# Designing a minibinder against a cytosine methyltransferase

A tyrosine stands out from one helix of the target, a cytosine methyltransferase from Enterobacterales. Around it lie two methionines, a phenylalanine and a second tyrosine, with an arginine-rich stretch nearby.

Target sequence: MNHTVQPQRALRKAMPQAEQKLWRYLRNRNVCGAKFRRQHPVGGYIVDFACIERSLIVELDGGQHNTPEDQAYDARRTAYLQRCGWRVIRFWNHQVFNEFEAVMAEIYRCLMLAR

Starting minibinder: NYQARFDRQLKRLKDPRKRRFFRKQFKIFMANMMRRRINRRRKALGLPPIYGLYGGEYDEEDEEDDLNVDYELEFRILLAALAAA

Co-folded model of the target and the binder:
Amino acid sequence: MNHTVQPQRALRKAMPQAEQKLWRYLRNRNVCGAKFRRQHPVGGYIVDFACIERSLIVELDGGQHNTPEDQAYDARRTAYLQRCGWRVIRFWNHQVFNEFEAVMAEIYRCLMLAR
Amino acid sequence: NYQARFDRQLKRLKDPRKRRFFRKQFKIFMANMMRRRINRRRKALGLPPIYGLYGGEYDEEDEEDDLNVDYELEFRILLAALAAA
């Protein structure tokens, strides 16, 4: 047995601290009455947070996507989501920890515009 | 205290739609603060929590988060969003 035997349970329990922090504020319609879902499927992709009624996707990034191939994949993914009508906003994990008020202000702004 | 601080910042925002939006967010903030205070008492009594203003899916993490809420930080976040509007 090795660490990969329980990957999904470990990932759920060890969910990145930035995602957990943001979820505490997005859950239960706490922001603008908007219903966010975690790890939501959209067209074969899984997004970090989605508000379906407002067509808003919020994603967090730890900076692991540094190769040209990773960047091309991310660009295709974002373009696809935008073509489907989603507004995609993205924050670095360190912004969630160190600039949390600004992160939330941008989410509020996007939700206000989307109605 | 929160009401006066909110009202002062709201005066700077002229757009009626935006003013209505932030008044609603402030009501949500106050309702959530009340719900969390109630849930602290309910937990002490061994009762299940009541959920947020609009209802929602049960999330076991909600109970633990309710015990460690920084209301001043949540209020400052709301004010920051208002100031940026």

Every structure and outcome here is computed at a modelled interface, and none is measured.

At the start, binder helices 2 and 4 meet over that tyrosine, target Tyr108. Helix 2 also covers target Cys32 and Met112, helix 4 reaches target Tyr25, Phe100 and Met104, and the acidic helix 3 pairs with target arginines. Each step mutates the parent, meaning the best binder design so far, and is compared with it.

1. Problem: Does Phe21Val leave binding unchanged? Solution: Yes, predicted binding is about the same, and the parent stays. On helix 2, the phenylalanine spans target Cys32, Tyr108 and Met112, whereas the shorter valine reaches only Met112. Binder Gln25 gains a hydrogen bond to target Tyr108, which may compensate, although binder Glu57 and Glu61 lose their salt bridges.

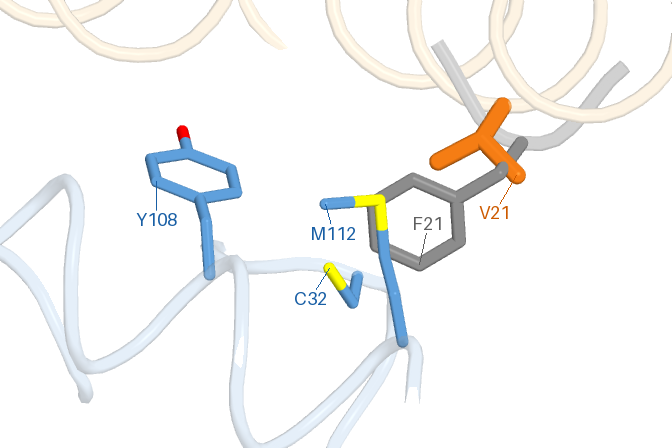
Phe21Val, with the old side chain in gray, the new one in orange, and target Cys32, Tyr108 and Met112 in blue. Each close-up shows one of several predicted models, with close polar atoms joined by dashes; the description keeps to bonds found in a majority of the models.

2. Problem: What does Arg36Lys+Ala80Glu mean for binding? Solution: Predicted binding is reduced, and the pair is dropped. In the parent, Arg36 on helix 2 grazes target Asn30, and Ala80 on helix 4 grazes target Glu101 and Ala105. The variant cannot be placed reliably. A new carboxylate beside target Glu101 could be repelled, but neither mutation is tested alone.

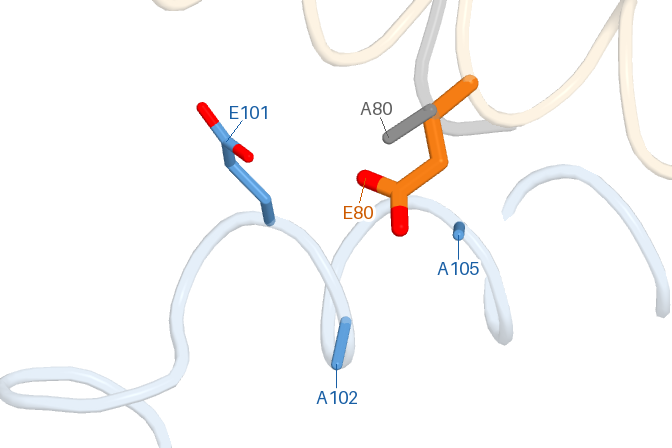
Ala80Glu beside target Glu101, Ala102 and Ala105.

3. Problem: Is Tyr54Asp+Ile77Tyr a better binder, a worse binder, or equivalent? Solution: Equivalent in the prediction, so the parent stays. In a binder loop, Tyr54 rests against target Arg29 and Gly33, while aspartate only brushes Arg29. On helix 4, Tyr77 keeps isoleucine's contacts with target Tyr25, Phe100, Glu101 and Met104. This largely hydrophobic patch seems to have room for a ring, though the mutations could offset each other.

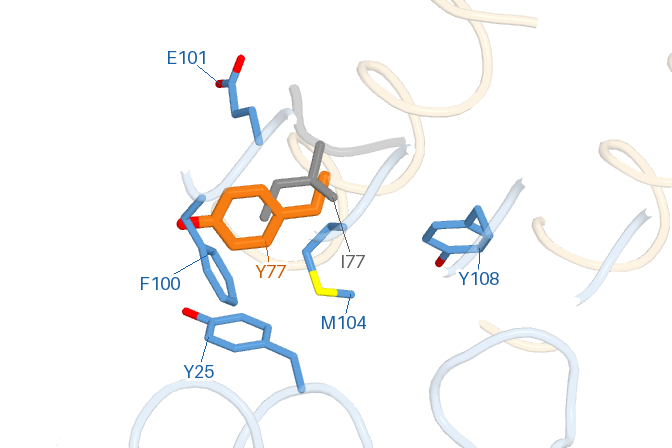
Ile77Tyr among target Tyr25, Phe100, Glu101, Met104 and Tyr108.

4. Problem: Is Phe22Arg worth pursuing? Solution: No, it is predicted to bind far worse. The phenylalanine on helix 2 lies against target Met112, and with arginine no dependable complex emerges. Aromatic rings pair well with methionine, so a charged group is probably a poor replacement here.

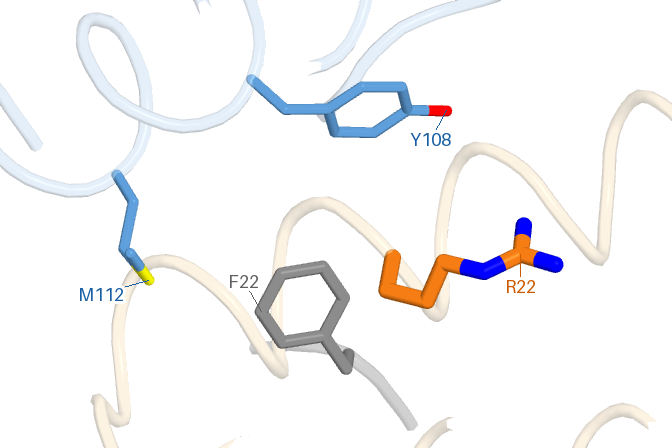
Phe22Arg laid onto the parent's pose, with target Tyr108 and Met112.

5. Problem: Is it true that Ile77Leu+Ala81Met leaves binding unaffected? Solution: No, predicted binding falls steeply, and the pair is discarded. In the parent's helix 4, Ile77 sits on the patch around target Phe100, and Ala81 meets target Tyr108. The variant has no trustworthy placement. Leucine's different branching or methionine's length could spoil the fit, and this step cannot separate them.

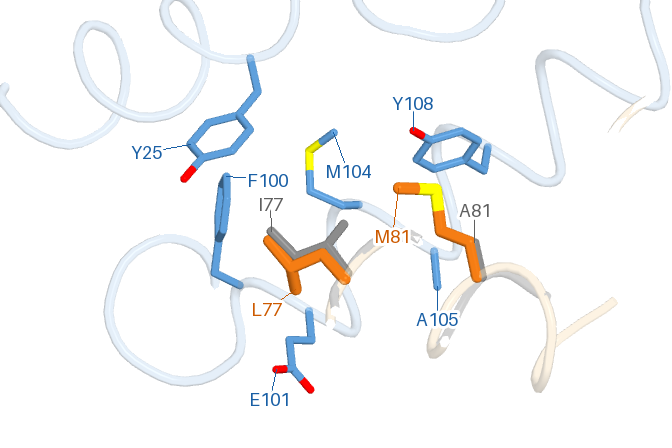
Ile77Leu+Ala81Met laid onto the parent's pose, with target Tyr25, Phe100, Met104 and Tyr108.

6. Problem: Does binding drop with Gln25Asp? Solution: Yes, it is predicted to drop, so glutamine stays. From helix 2, Gln25 hydrogen-bonds to the backbone of target Cys32 and leans on target Cys32 and Tyr108. The variant's position is uncertain. Aspartate is shorter, charged and lacks a side-chain hydrogen-bond donor, any of which could make it a poor substitute.

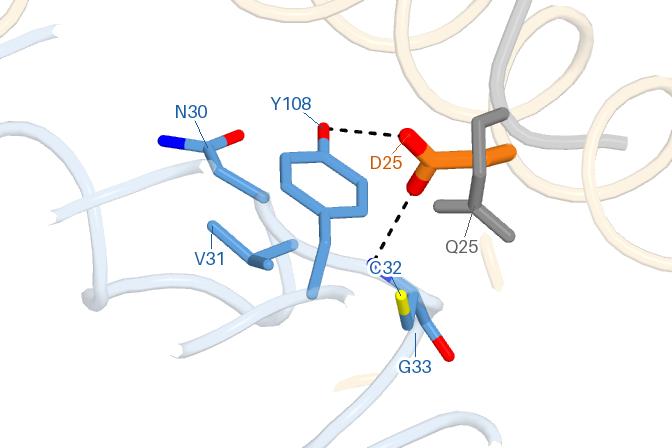
Gln25Asp with target Asn30, Val31, Cys32, Gly33 and Tyr108.

7. Problem: Does Val69Ile+Tyr71Pro leave binding unchanged? Solution: No, predicted binding goes up, and this becomes the parent. Binder loop residue Val69 has no stable contact, but the larger isoleucine reaches target Arg24 and Tyr25. Binder position 71, in helix 4, makes no steady contact before or after, while binder Leu73 gains one with target Phe100. Extra packing and stiffening by proline are both plausible contributors.

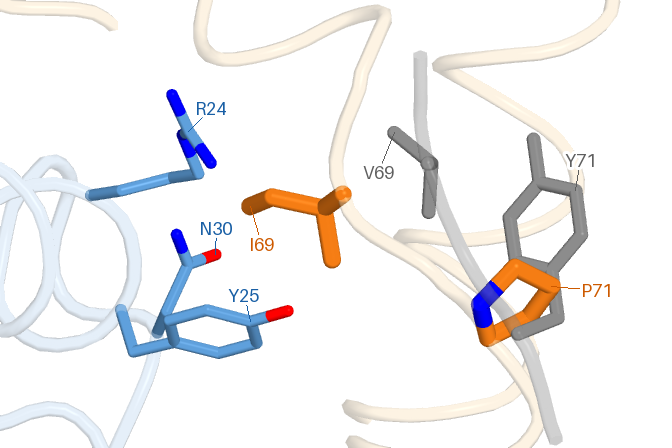
Val69Ile+Tyr71Pro with target Arg24, Tyr25 and Asn30.

8. Problem: How does Asn68Leu+Leu73Lys affect binding? Solution: Modelled binding is enhanced, and both mutations carry forward. Position 68 in binder helix 3 has no steady contact either way. On helix 4, lysine gives up leucine's packing against target Phe100 and Glu101. Elsewhere, binder Lys18 and Phe21 gain contacts with target Met112 and Tyr108, respectively, while others are lost. The mutated residues' own contacts do not explain the gain.

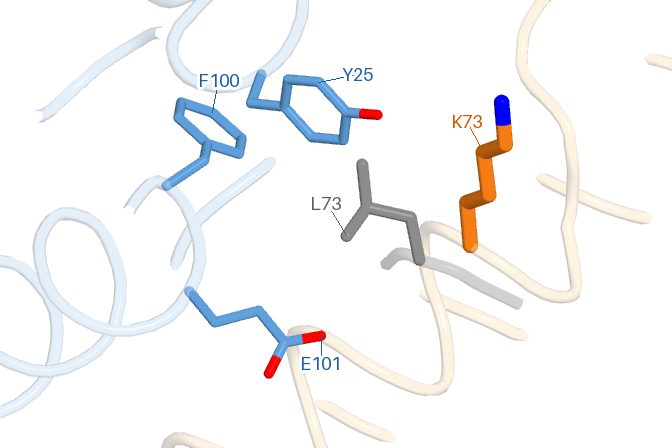
Leu73Lys with target Tyr25, Phe100 and Glu101.

9. Problem: Is the Ala81Met variant better, worse, or equivalent? Solution: It is a far worse binder in the prediction, and alanine stays. Binder Ala81 nestles against target Ala105 and Tyr108, and methionine leaves no convincing complex. The helices probably sit too close for a long side chain, which could also account for step 5.

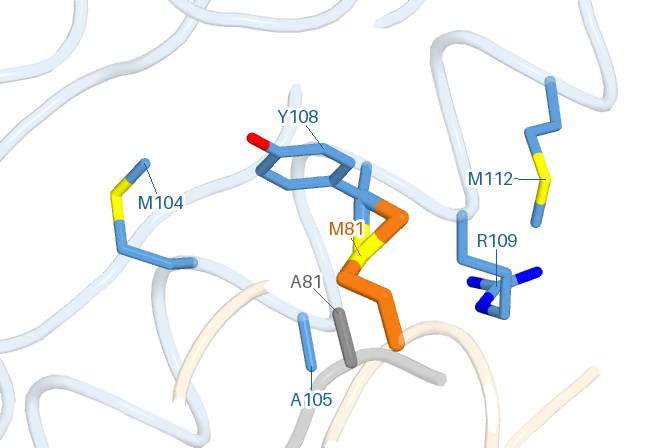
Ala81Met with target Met104, Ala105, Tyr108, Arg109 and Met112.

10. Problem: Is Met34Ala worth pursuing? Solution: Not for binding, which is computed to be about the same, so the parent stays. Neither side chain at this helix 2 position engages the target steadily, so shortening it presumably costs the interface little.

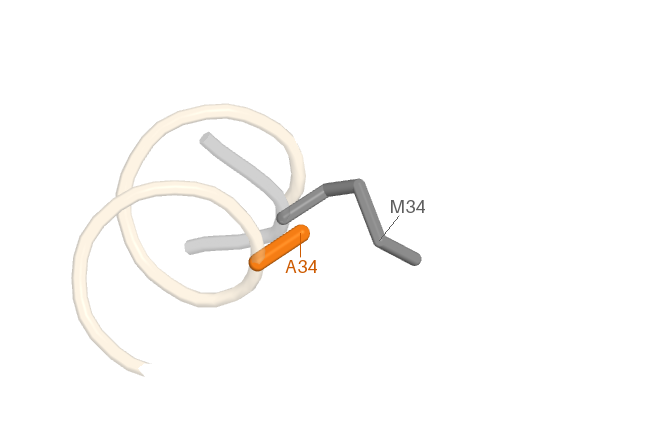
Met34Ala, with no target residue close enough to draw.

11. Problem: Would Glu74Met leave binding unaffected? Solution: No, binding is expected to rise, and the variant becomes the parent. Both side chains reach from helix 4 to target Tyr25, but uncharged methionine probably suits the ring better. Binder Leu78 also gains packing against target Tyr108, binder Arg76 a salt bridge to target Glu101, and binder Arg36 a hydrogen bond to target Asn30.

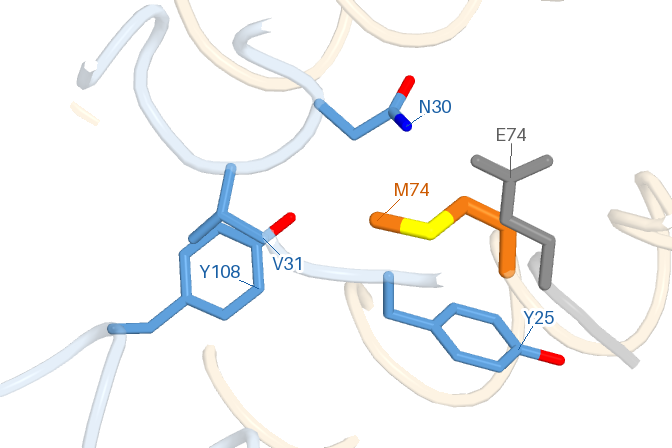
Glu74Met with target Tyr25, Asn30, Val31 and Tyr108.

12. Problem: Does binding drop with Lys73Leu? Solution: Yes, predicted binding drops, and lysine stays. Lysine only skims target Tyr25, whereas leucine presses against target Tyr25, Phe100 and Glu101. Binder Ile77 loses its contact with target Tyr25, but the contacts overall offer no clear explanation. This reversal isolates one mutation from step 8 and favors lysine in the current parent, despite its sparser packing.

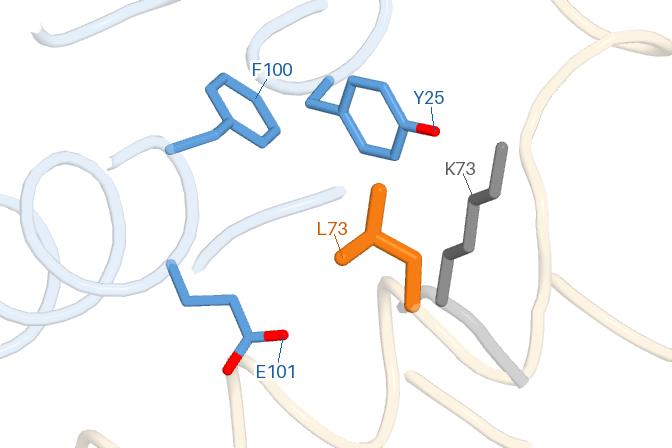
Lys73Leu with target Tyr25, Phe100 and Glu101.

13. Problem: Does Met34Ala leave binding unchanged now that the parent carries Met74? Solution: Yes, predicted binding is essentially unchanged, and the mutation is not kept. Position 34 again has no steady contact. Binder Asp59 and Asp62 gain salt bridges to target Arg37 and Lys35, respectively, with no evident benefit.

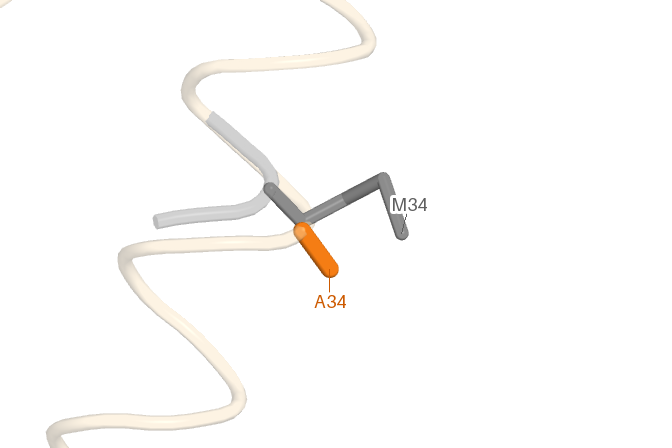
Met34Ala in the current parent, with no target residue near enough to show.

14. Problem: What is the binding consequence of Met74Gly? Solution: Computed binding is reduced, so methionine stays. Methionine lies against target Tyr25, which glycine hardly reaches. Removing the side chain probably costs packing and may loosen binder helix 4. The salt bridges seen in step 13 appear here too without making up the loss.

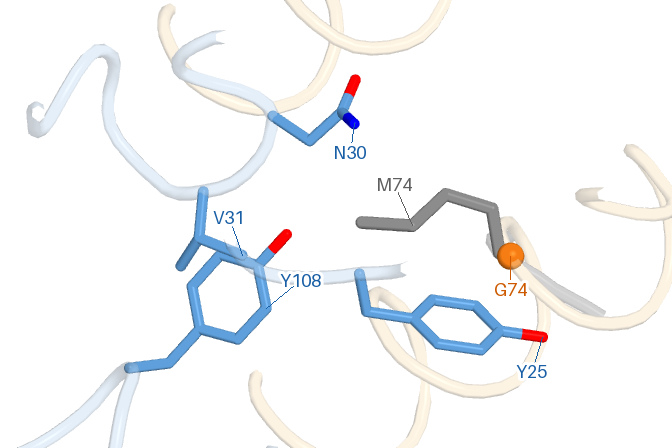
Met74Gly with target Tyr25, Asn30, Val31 and Tyr108.

15. Problem: Does Ala81Leu give a better, worse, or equivalent binder? Solution: A far worse one by prediction, and it is set aside. Alanine fits against target Ala105 and Tyr108, while the leucine variant cannot be positioned with confidence. Leucine and methionine are both hydrophobic and comfortable in helices, so their shared result points to size.

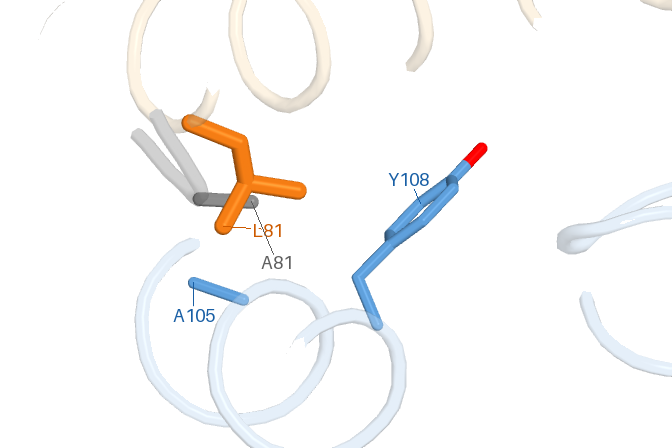
Ala81Leu facing target Ala105 and Tyr108.

16. Problem: Is Lys27Pro worth pursuing? Solution: Yes, it is predicted to bind better and becomes the parent. Neither residue holds a target contact, but others along helix 2 change. Binder Phe21, Phe22 and Asn32 gain packing against target Leu111, Met112 and Asn30, respectively, while binder Gln25 loses its hydrogen bond to target Cys32 and its contact with target Tyr108. Proline often bends a helix and may reseat this one.

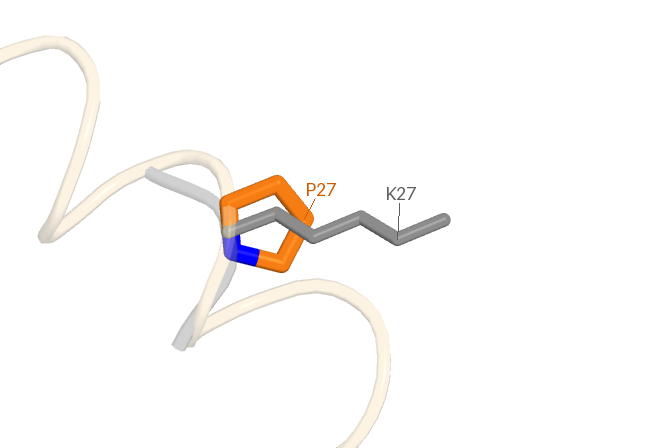
Lys27Pro, with no target residue within drawing range.

17. Problem: Is it true that Leu53Pro leaves binding unaffected? Solution: Yes, modelled binding is essentially unaffected, and the parent stays. Neither residue makes a lasting target contact, and this binder loop appears to tolerate proline's restricted backbone.

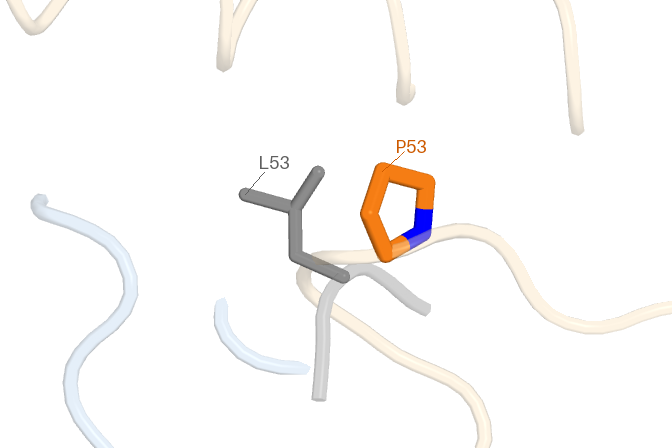
Leu53Pro, with no target residue close enough to appear.

The best design is the one from step 16, carrying Lys27Pro+Asn68Leu+Val69Ile+Tyr71Pro+Leu73Lys+Glu74Met. Its interface is confidently modelled, and it is predicted to bind far better than the start.

Final sequence: NYQARFDRQLKRLKDPRKRRFFRKQFPIFMANMMRRRINRRRKALGLPPIYGLYGGEYDEEDEEDDLLIDPEKMFRILLAALAAA

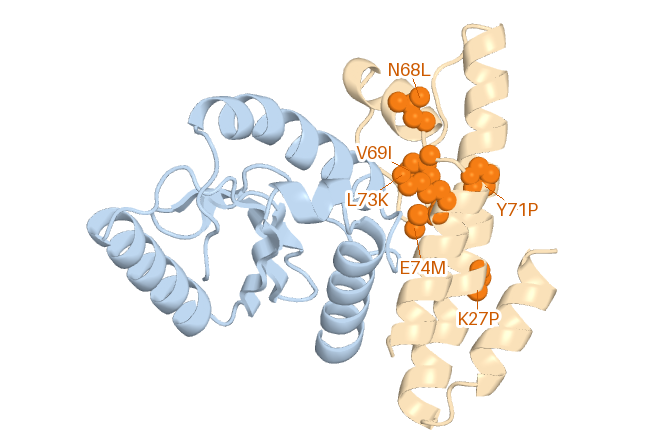
The final complex, with the target in pale blue, the binder in pale orange, and side chains that differ from the start as orange spheres.

What does this target want from a binder? The predictions favor a largely hydrophobic face built from two helices. On binder helix 2, Phe21 and Phe22 cover target Met112, with valine tolerated at 21, and neutral Gln25 lies against target Cys32. On helix 4, methionine at 74 suits target Tyr25 better than glutamate or glycine does. A bulky hydrophobic residue at 77 covers target Tyr25, Phe100 and Met104, while binder Leu78 and the small Ala81 meet target Tyr108.

Around that face, binder Asp62 and Asp65 pair with target Arg27 and Arg24, and binder Arg35 and Arg36 hydrogen-bond to target Asn30. Binder Leu68 and Ile69 both rest on target Arg24 in the final model. None of these is tested alone. The predictions also favor proline at binder position 27 and lysine over leucine at 73, although that lysine ends up near the like charge of target Lys21.

The changes to avoid in the binder, by these predictions, are above all bulk at 81 and arginine at 22, followed by aspartate at 25, glycine at 74 and, less certainly, glutamate at 80.